# Designing a minibinder against a gamma-glutamylcyclotransferase AIG2-like protein

The target is a gamma-glutamylcyclotransferase AIG2-like domain-containing protein from Saprolegniaceae.

Target sequence: MTAPRLPFFVYGTLMKGFRNYDKHVRGFSSLRFVHDRAYVKRAALYHFEYGYPGLYATASDDCVYGELLTADDPAEYDQLLKDLDALEEYFAPNDPTNEYDRVRVQVHTADGGRIDAWVYYCKIPLENAKERVVSGDWRAYMTPMQQTMFL

Starting binder sequence: MFEDFFERVFEETSKDLTDEERERFYKFVKRFARKFAYLFENADDEDKEEVLELFREFLEEMAEKVKLGYSEEDFYRLYYRFIFEWRKRRRRKQ

Co-folded model of the target and the binder:
């Protein structure tokens, strides 16, 4: 009854080049990007004041974009899973105190593929969000320098 | 250390509650105490005292609200109100 070692769909501060990737992910020697661009359908992305996002399920056609990563060494994968669950405050299935729920979701890749992945769905009440990230793309949202280069 | 603080604050905040209110309060407090214990264990040493004070303030408000029949969902919303005010000052997930 062992849960499968699915890749992780990361869409925020765990993406390559962001702070929690550097703190929690980068150090694993067997780390591998399955895809550097993937997306989850029927999902909305929100910005919380301190520069991190939350992904929520929605009935709309909106998508959230991110990256698929894993660790090929089983011991490293198990440690990565433990570290990510801790970071996202996922304690157990259906625990009402989870800040994020870890859910198995079929994600989509640019080449038309579909891959089952672990996705962390945010449980923080939306009244705490600063704003919606309409594009669903945290990397693009966090790159304001392209807009300010002409000033 | 968090366990000893929890017991002291629980006794202090539950003094004026009826037996029924105290039982309901304890049930909710146990659930949120785990979240605060987790926050405490993961906080930098310089922030740990502030986490304890945040927990005390939260329990004080819970004790007032349990008399009003607040549901578990109401307390979960209250928890995040406290957490986001604290996070605003500390930028914890930077």
């Amino acid at each position: 009854m062992t849960a499968p070692r699915l890749p992780f769909f990361v869409y925020g501060t765990l993406m390559k080049g962001f702070r929690n990737y550097d703190k929690h992910v980068r150090g694993f020697s067997s780390l591998r990007f399955v895809h550097d661009r993937a997306y989850v359908k029927r999902a909305a992305l929100y910005h919380f004041e301190y520069g991190y996002p939350g992904l929520y399920a929605t009935a709309s056609d909106d998508c959230v974009y991110g990256e698929l990563l894993t660790a090929d060494d089983p011991a490293e994968y198990d440690q990565l899973l433990k570290d990510l669950d801790a970071l996202e405050e996922y304690f157990a299935p259906n625990d009402p105190t989870n800040e994020y729920d870890r859910v198995r979701v079929q994600v989509h890749t640019a080449d038309g593929g579909r891959i089952d992945a672990w996705v962390y769905y945010c449980k923080i009440p939306l009244e705490n969000a600063k704003e919606r990230v309409v594009s669903g793309d945290w990397r693009a949202y966090m790159t304001p320098m392209q807009q300010t280069m002409f000033l | 250390m968090f366990e000893d603080f929890f017991e002291r604050v629980f006794e202090e905040t539950s003094k004026d509650l009826t037996d029924e209110e105290r039982e309901r309060f304890y049930k909710f407090v146990k659930r949120f105490a785990r979240k605060f214990a987790y926050l405490f264990e993961n906080a930098d040493d310089e922030d740990k005292e502030e986490v304890l004070e945040l927990f005390r303030e939260f329990l004080e408000e819970m004790a007032e609200k349990v008399k009003l029949g607040y549901s578990e969902e109401d307390f979960y919303r209250l928890y995040y109100r406290f957490i986001f005010e604290w996070r605003k000052r500390r930028r914890r997930k930077q």

All structures and binding effects here are computed and would need testing in the laboratory.

## Round 1: Arg31 to Phe, Arg87 to Lys

Q: How do these binder replacements alter the interaction?

A: The predicted interaction is greatly diminished, so the starting design remains the incumbent. Its Arg31 rests on target Pro96, while Arg87 touches target Tyr50, hydrogen-bonds to Tyr52 and salt-bridges Glu99. Lysine keeps the charge but may lack the necessary reach.

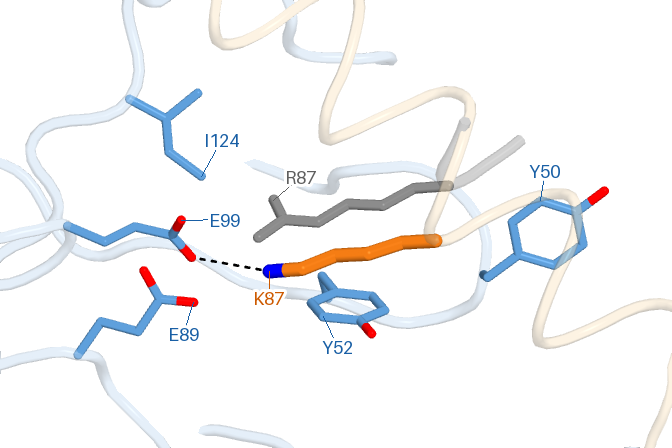
Arg87 to Lys, old side chain gray and new orange, with target residues including Tyr50, Tyr52 and Glu99 in blue. Dashes in these pictures mark polar contacts in a single prediction; a bond that most other predictions lack is treated as absent in the text.

## Round 2: Arg34 to His, Arg87 to Tyr

Q: Does this pair reduce affinity?

A: Yes, predicted affinity falls sharply. The incumbent's Arg34 pairs with target Asp95 and hydrogen-bonds to Thr97. Both replacements are largely neutral, probably sacrificing the salt bridges to target Asp95 and Glu99.

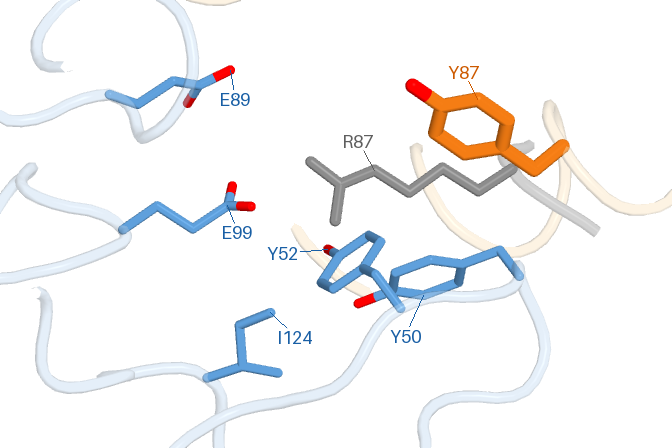
Arg87 to Tyr, near target Tyr50, Tyr52 and Glu99.

## Round 3: Lys35 to Leu, Arg87 to Lys

Q: Does this variant gain or lose affinity?

A: It loses much of its computed affinity. Binder Lys35 salt-bridges target Glu89 and hydrogen-bonds to the Thr97 backbone. Leucine's side chain can do neither, though losing Arg87 may also matter.

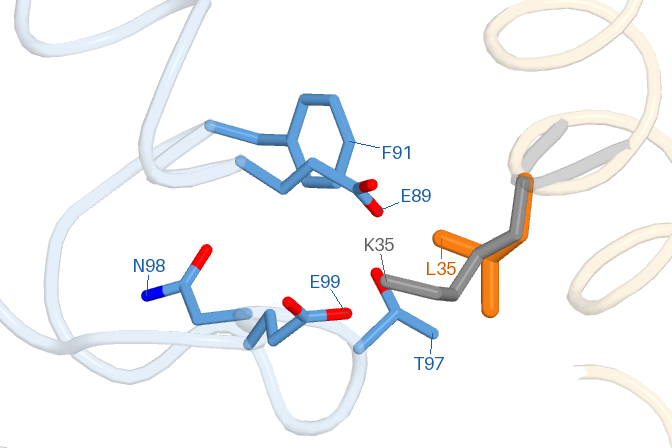
Lys35 to Leu, overlaid on the incumbent's pose, near target Glu89 and Thr97.

## Round 4: Tyr38 to Lys, Arg91 to Phe

Q: What happens to the interaction?

A: The modelled interaction is enhanced, and this variant becomes the incumbent. Lys38 keeps tyrosine's hydrogen bond to the target's Ala86 backbone but gives up its packing against Ala86 and Glu89. Binder Phe91 lies against target Tyr50, as arginine did. Positive charge near Glu89, aromatic packing on Tyr50, or both may help.

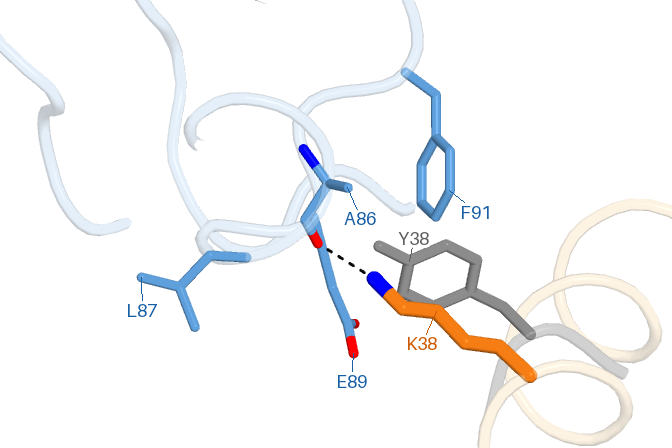
Tyr38 to Lys, beside target Ala86 and Glu89.

## Round 5: Glu72 to Arg, Tyr76 to Glu

Q: Do these replacements lower affinity?

A: Yes, computed affinity drops steeply. Glu72 only grazes target Pro96, but Tyr76 contacts target Pro96 and Pro125 and hydrogen-bonds to the Asn98 and Lys123 backbones. Charged glutamate probably substitutes poorly for a ring against prolines.

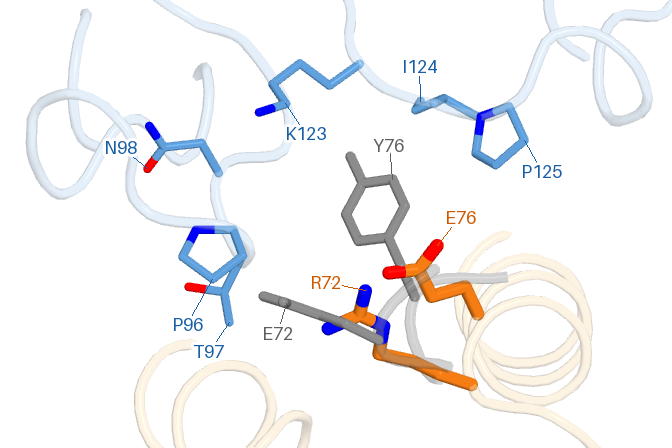
Tyr76 to Glu and Glu72 to Arg, near target Pro96, Lys123 and Pro125.

## Round 6: Lys38 to Gln, Glu72 to Gln

Q: Is affinity gained or lost against the incumbent?

A: A large loss is predicted, and the variant cannot be placed reliably. Glutamine could in principle preserve Lys38's bond to target Ala86, and Glu72 hardly reaches the target, so the contacts leave this unexplained.

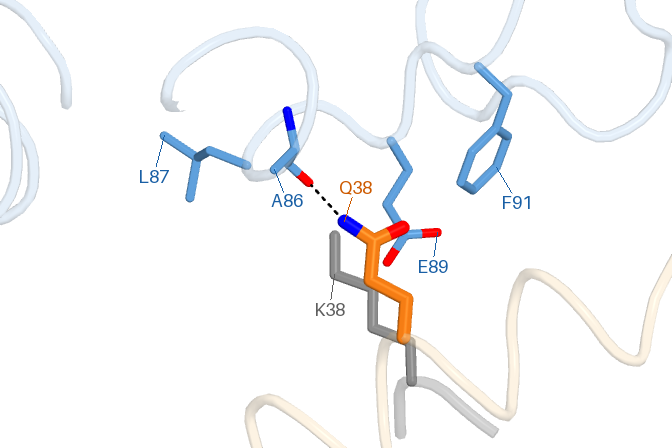
Lys38 to Gln, beside target Ala86 and Glu89.

## Round 7: Arg31 to Lys, Lys35 to Ser

Q: How does this pair affect the interaction?

A: The computed interaction is much weaker. Arg31 leans on target Pro96 and Thr97, while Lys35 engages target Glu89, Phe91 and Thr97. Short, neutral serine presumably cannot fill lysine's role.

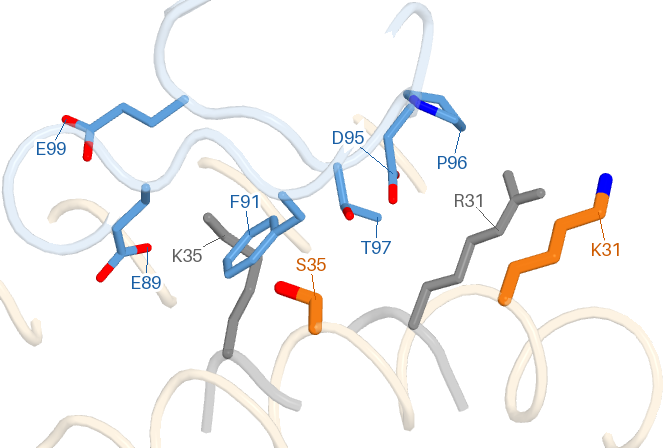
Lys35 to Ser and Arg31 to Lys, near target Glu89, Pro96 and Thr97.

## Round 8: Arg31 to Gly, Tyr80 to Ile

Q: Does affinity decrease?

A: Yes, it is predicted to decrease. Tyr80 covers target Glu99, Ile124 and Pro125 and hydrogen-bonds to Glu99. Isoleucine may cover too little, and glycine may loosen its helix, but the variant's placement is uncertain.

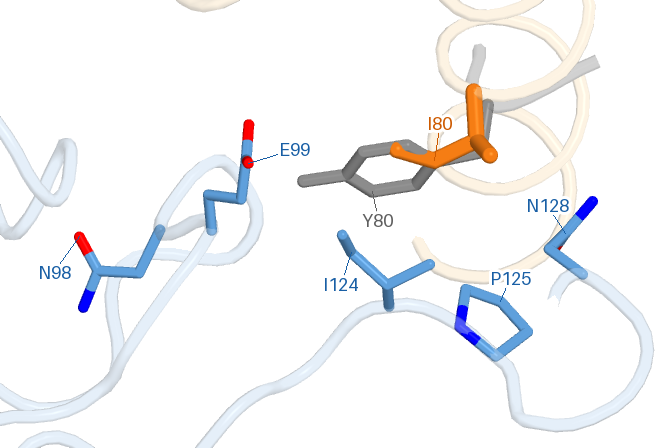
Tyr80 to Ile, beside target Glu99, Ile124 and Pro125.

## Round 9: Phe84 to Val, Arg92 to Tyr

Q: Does the binder gain or lose affinity?

A: It gains predicted affinity, and both replacements carry forward. Val84 still meets target Tyr50 and Asn128 but leaves Phe48 and Ile124. Where Arg92 had no lasting contact, Tyr92 rests against target Glu49 and hydrogen-bonds to it.

Binder Lys88 now salt-bridges Glu49, and Arg87 hydrogen-bonds to target Tyr50. These gains may outweigh the losses, which include Lys35's contact with target Phe91 and the bonds from Tyr76 and Tyr80 to target Asn98 and Glu99.

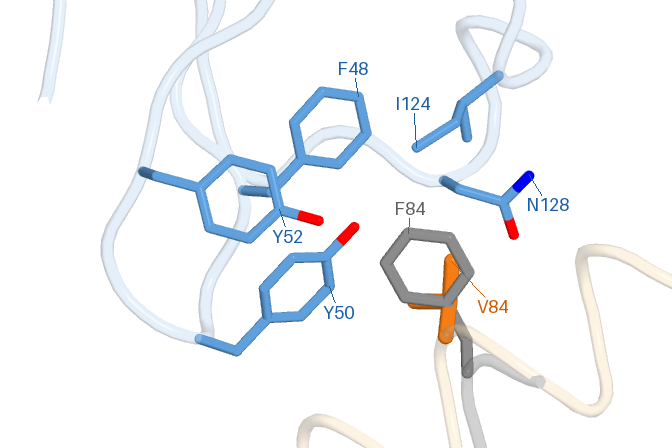
Phe84 to Val, among target Phe48, Tyr50, Ile124 and Asn128.

## Round 10: Arg87 to Glu, Lys88 to Trp

Q: How does the interaction respond?

A: It is severely diminished in the model. Arg87 and Lys88 pair with target Glu99 and Glu49, respectively. Both positive charges disappear, and the binder's new glutamate probably repels Glu99.

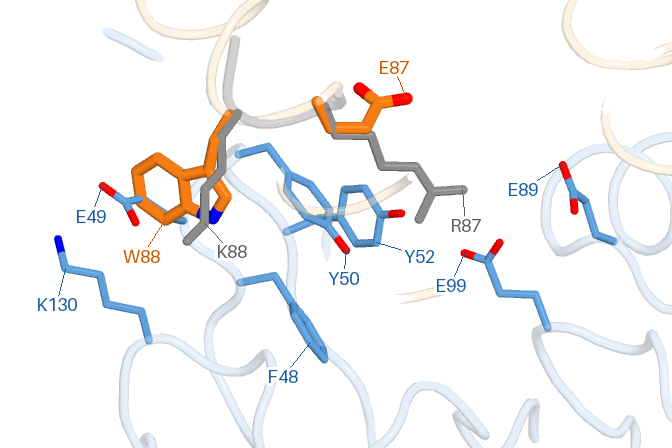
Lys88 to Trp and Arg87 to Glu, overlaid on the incumbent's pose, near target Glu49, Tyr50 and Glu99.

## Round 11: Lys38 to Thr, Arg87 to Val

Q: Do these replacements cost affinity?

A: Yes, expected affinity falls heavily. Lys38 reaches target Ala86 and Glu89, and Arg87 reaches target Tyr50 and Glu99. Short, uncharged side chains likely cannot span those gaps.

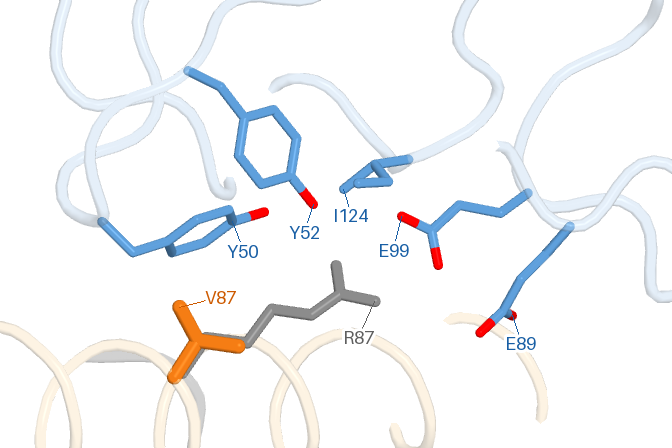
Arg87 to Val, overlaid on the incumbent's pose, near target Tyr50 and Glu99.

## Round 12: Arg34 to Glu, Val84 to Phe

Q: Does affinity rise or fall?

A: Modelled affinity falls far below the incumbent's. Arg34 engages target Phe91, Asp95 and Thr97, and glutamate would likely repel Asp95. Earlier incumbents accommodate Phe84, which casts suspicion on the charge reversal without isolating it.

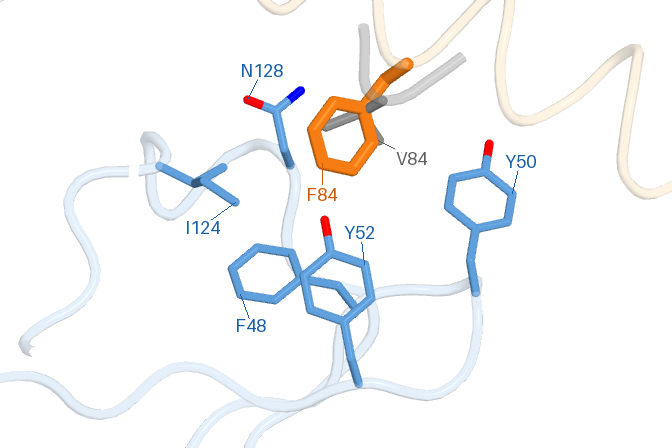
Val84 to Phe, among target Phe48, Tyr50 and Asn128.

## Round 13: Lys35 to Met, Tyr92 to Leu

Q: What does this pair do to the interaction?

A: It greatly weakens the predicted interaction. Methionine resembles lysine in shape but cannot reproduce its polar bonds to target Glu89 and Thr97. Leucine likewise lacks the hydroxyl that Tyr92 can offer target Glu49.

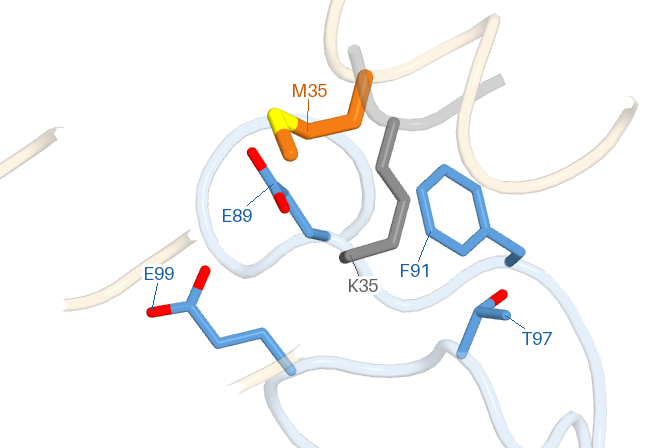
Lys35 to Met, beside target Glu89 and Thr97.

## Round 14: Tyr76 to Ser, Arg87 to Ser

Q: Is affinity reduced?

A: Yes, by a wide margin in the prediction. Tyr76 bonds to the target's Lys123 backbone and sits against Pro125, while Arg87 holds target Tyr50 and Glu99. Serine is probably too small for either job.

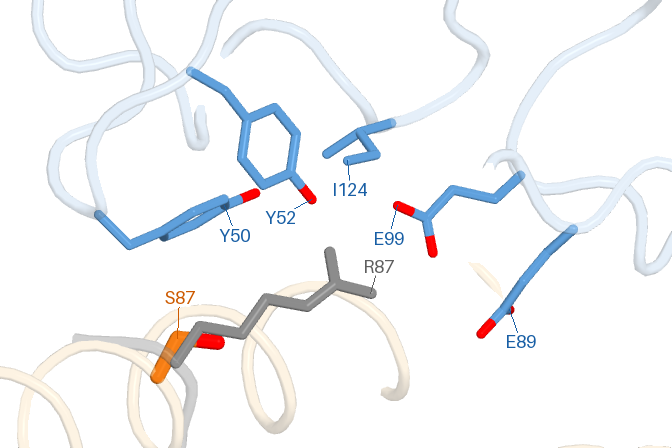
Arg87 to Ser, overlaid on the incumbent's pose, near target Tyr50 and Glu99.

## Round 15: Arg31 to Ala, Tyr80 to Trp

Q: Does this variant gain or lose affinity?

A: It gains computed affinity and becomes the incumbent. Position 31 only brushes target Thr97, before and after. Trp80 meets target Glu99, Ile124 and Pro125 as tyrosine did, perhaps covering them more fully. Binder Lys38 also gains a salt bridge to target Glu89.

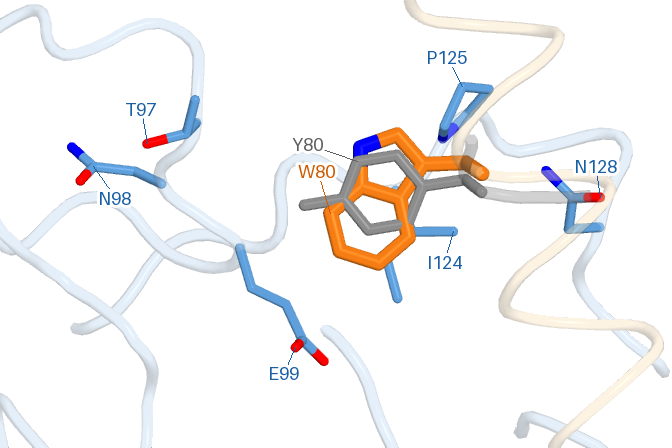
Tyr80 to Trp, beside target Glu99, Ile124 and Pro125.

## Round 16: Val84 to Ile, Arg87 to Phe

Q: How is the interaction altered?

A: The modelled interaction is greatly diminished. Ile84 keeps valine's contacts. Phe87 still touches target Tyr50 but loses arginine's bonds to Tyr50, Tyr52 and Glu99, suggesting that packing alone is insufficient. Binder Tyr76 picks up target Thr97, while target Glu49 loses its salt bridge with Lys88 and its packing with Tyr92.

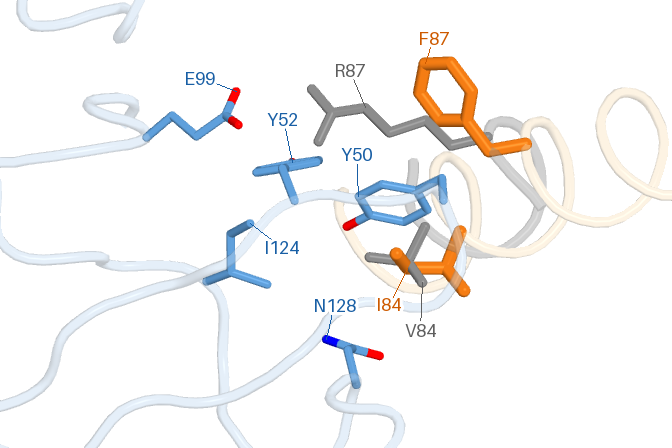
Arg87 to Phe and Val84 to Ile, near target Tyr50, Glu99 and Asn128.

## Round 17: Lys65 to Ala, Lys88 to Val

Q: Does replacing these lysines reduce affinity?

A: No, predicted affinity increases, and both replacements are kept. Neither residue at position 65 has a stable target contact. Val88 still touches target Glu49 but without the salt bridge, and binder Arg87 loses its bond to target Tyr52. The contacts do not account for the gain.

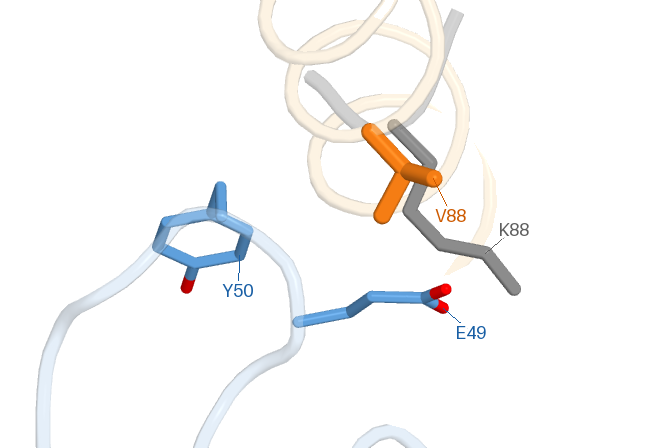
Lys88 to Val, beside target Glu49 and Tyr50.

## What this target wants from a binder

The best design combines the replacements of rounds 4, 9, 15 and 17 and is predicted to bind far better than the start.

Final sequence: MFEDFFERVFEETSKDLTDEERERFYKFVKAFARKFAKLFENADDEDKEEVLELFREFLEEMAEAVKLGYSEEDFYRLYWRFIVEWRVRRFYKQ

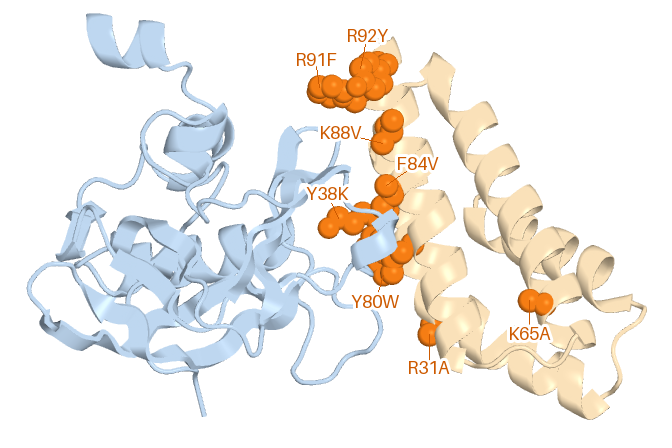
The final complex, target pale blue and binder pale orange, with side chains that differ from the start as orange spheres.

On the binder's second helix, the predictions favor long, positive side chains facing an acidic target loop: Arg34 for Asp95, and Lys35 and Lys38 for Glu89. Position 31 can be as small as alanine.

On the fourth helix, they favor Arg87, which links target Tyr50 and Glu99, with aromatic rings to either side: Tyr76 and Trp80 against target Pro125, Phe91 against target Tyr50, and Tyr92 against target Glu49. Valine suffices at binder positions 84 and 88. Binder Arg77 pairs with target Glu127 but is never varied.

Because replacements come in pairs, individual contributions remain inferences. Still, the predictions argue against replacing Arg87, even with lysine, removing positive charge at binder positions 34, 35 or 38, or trading the rings at 76 and 80 for smaller side chains.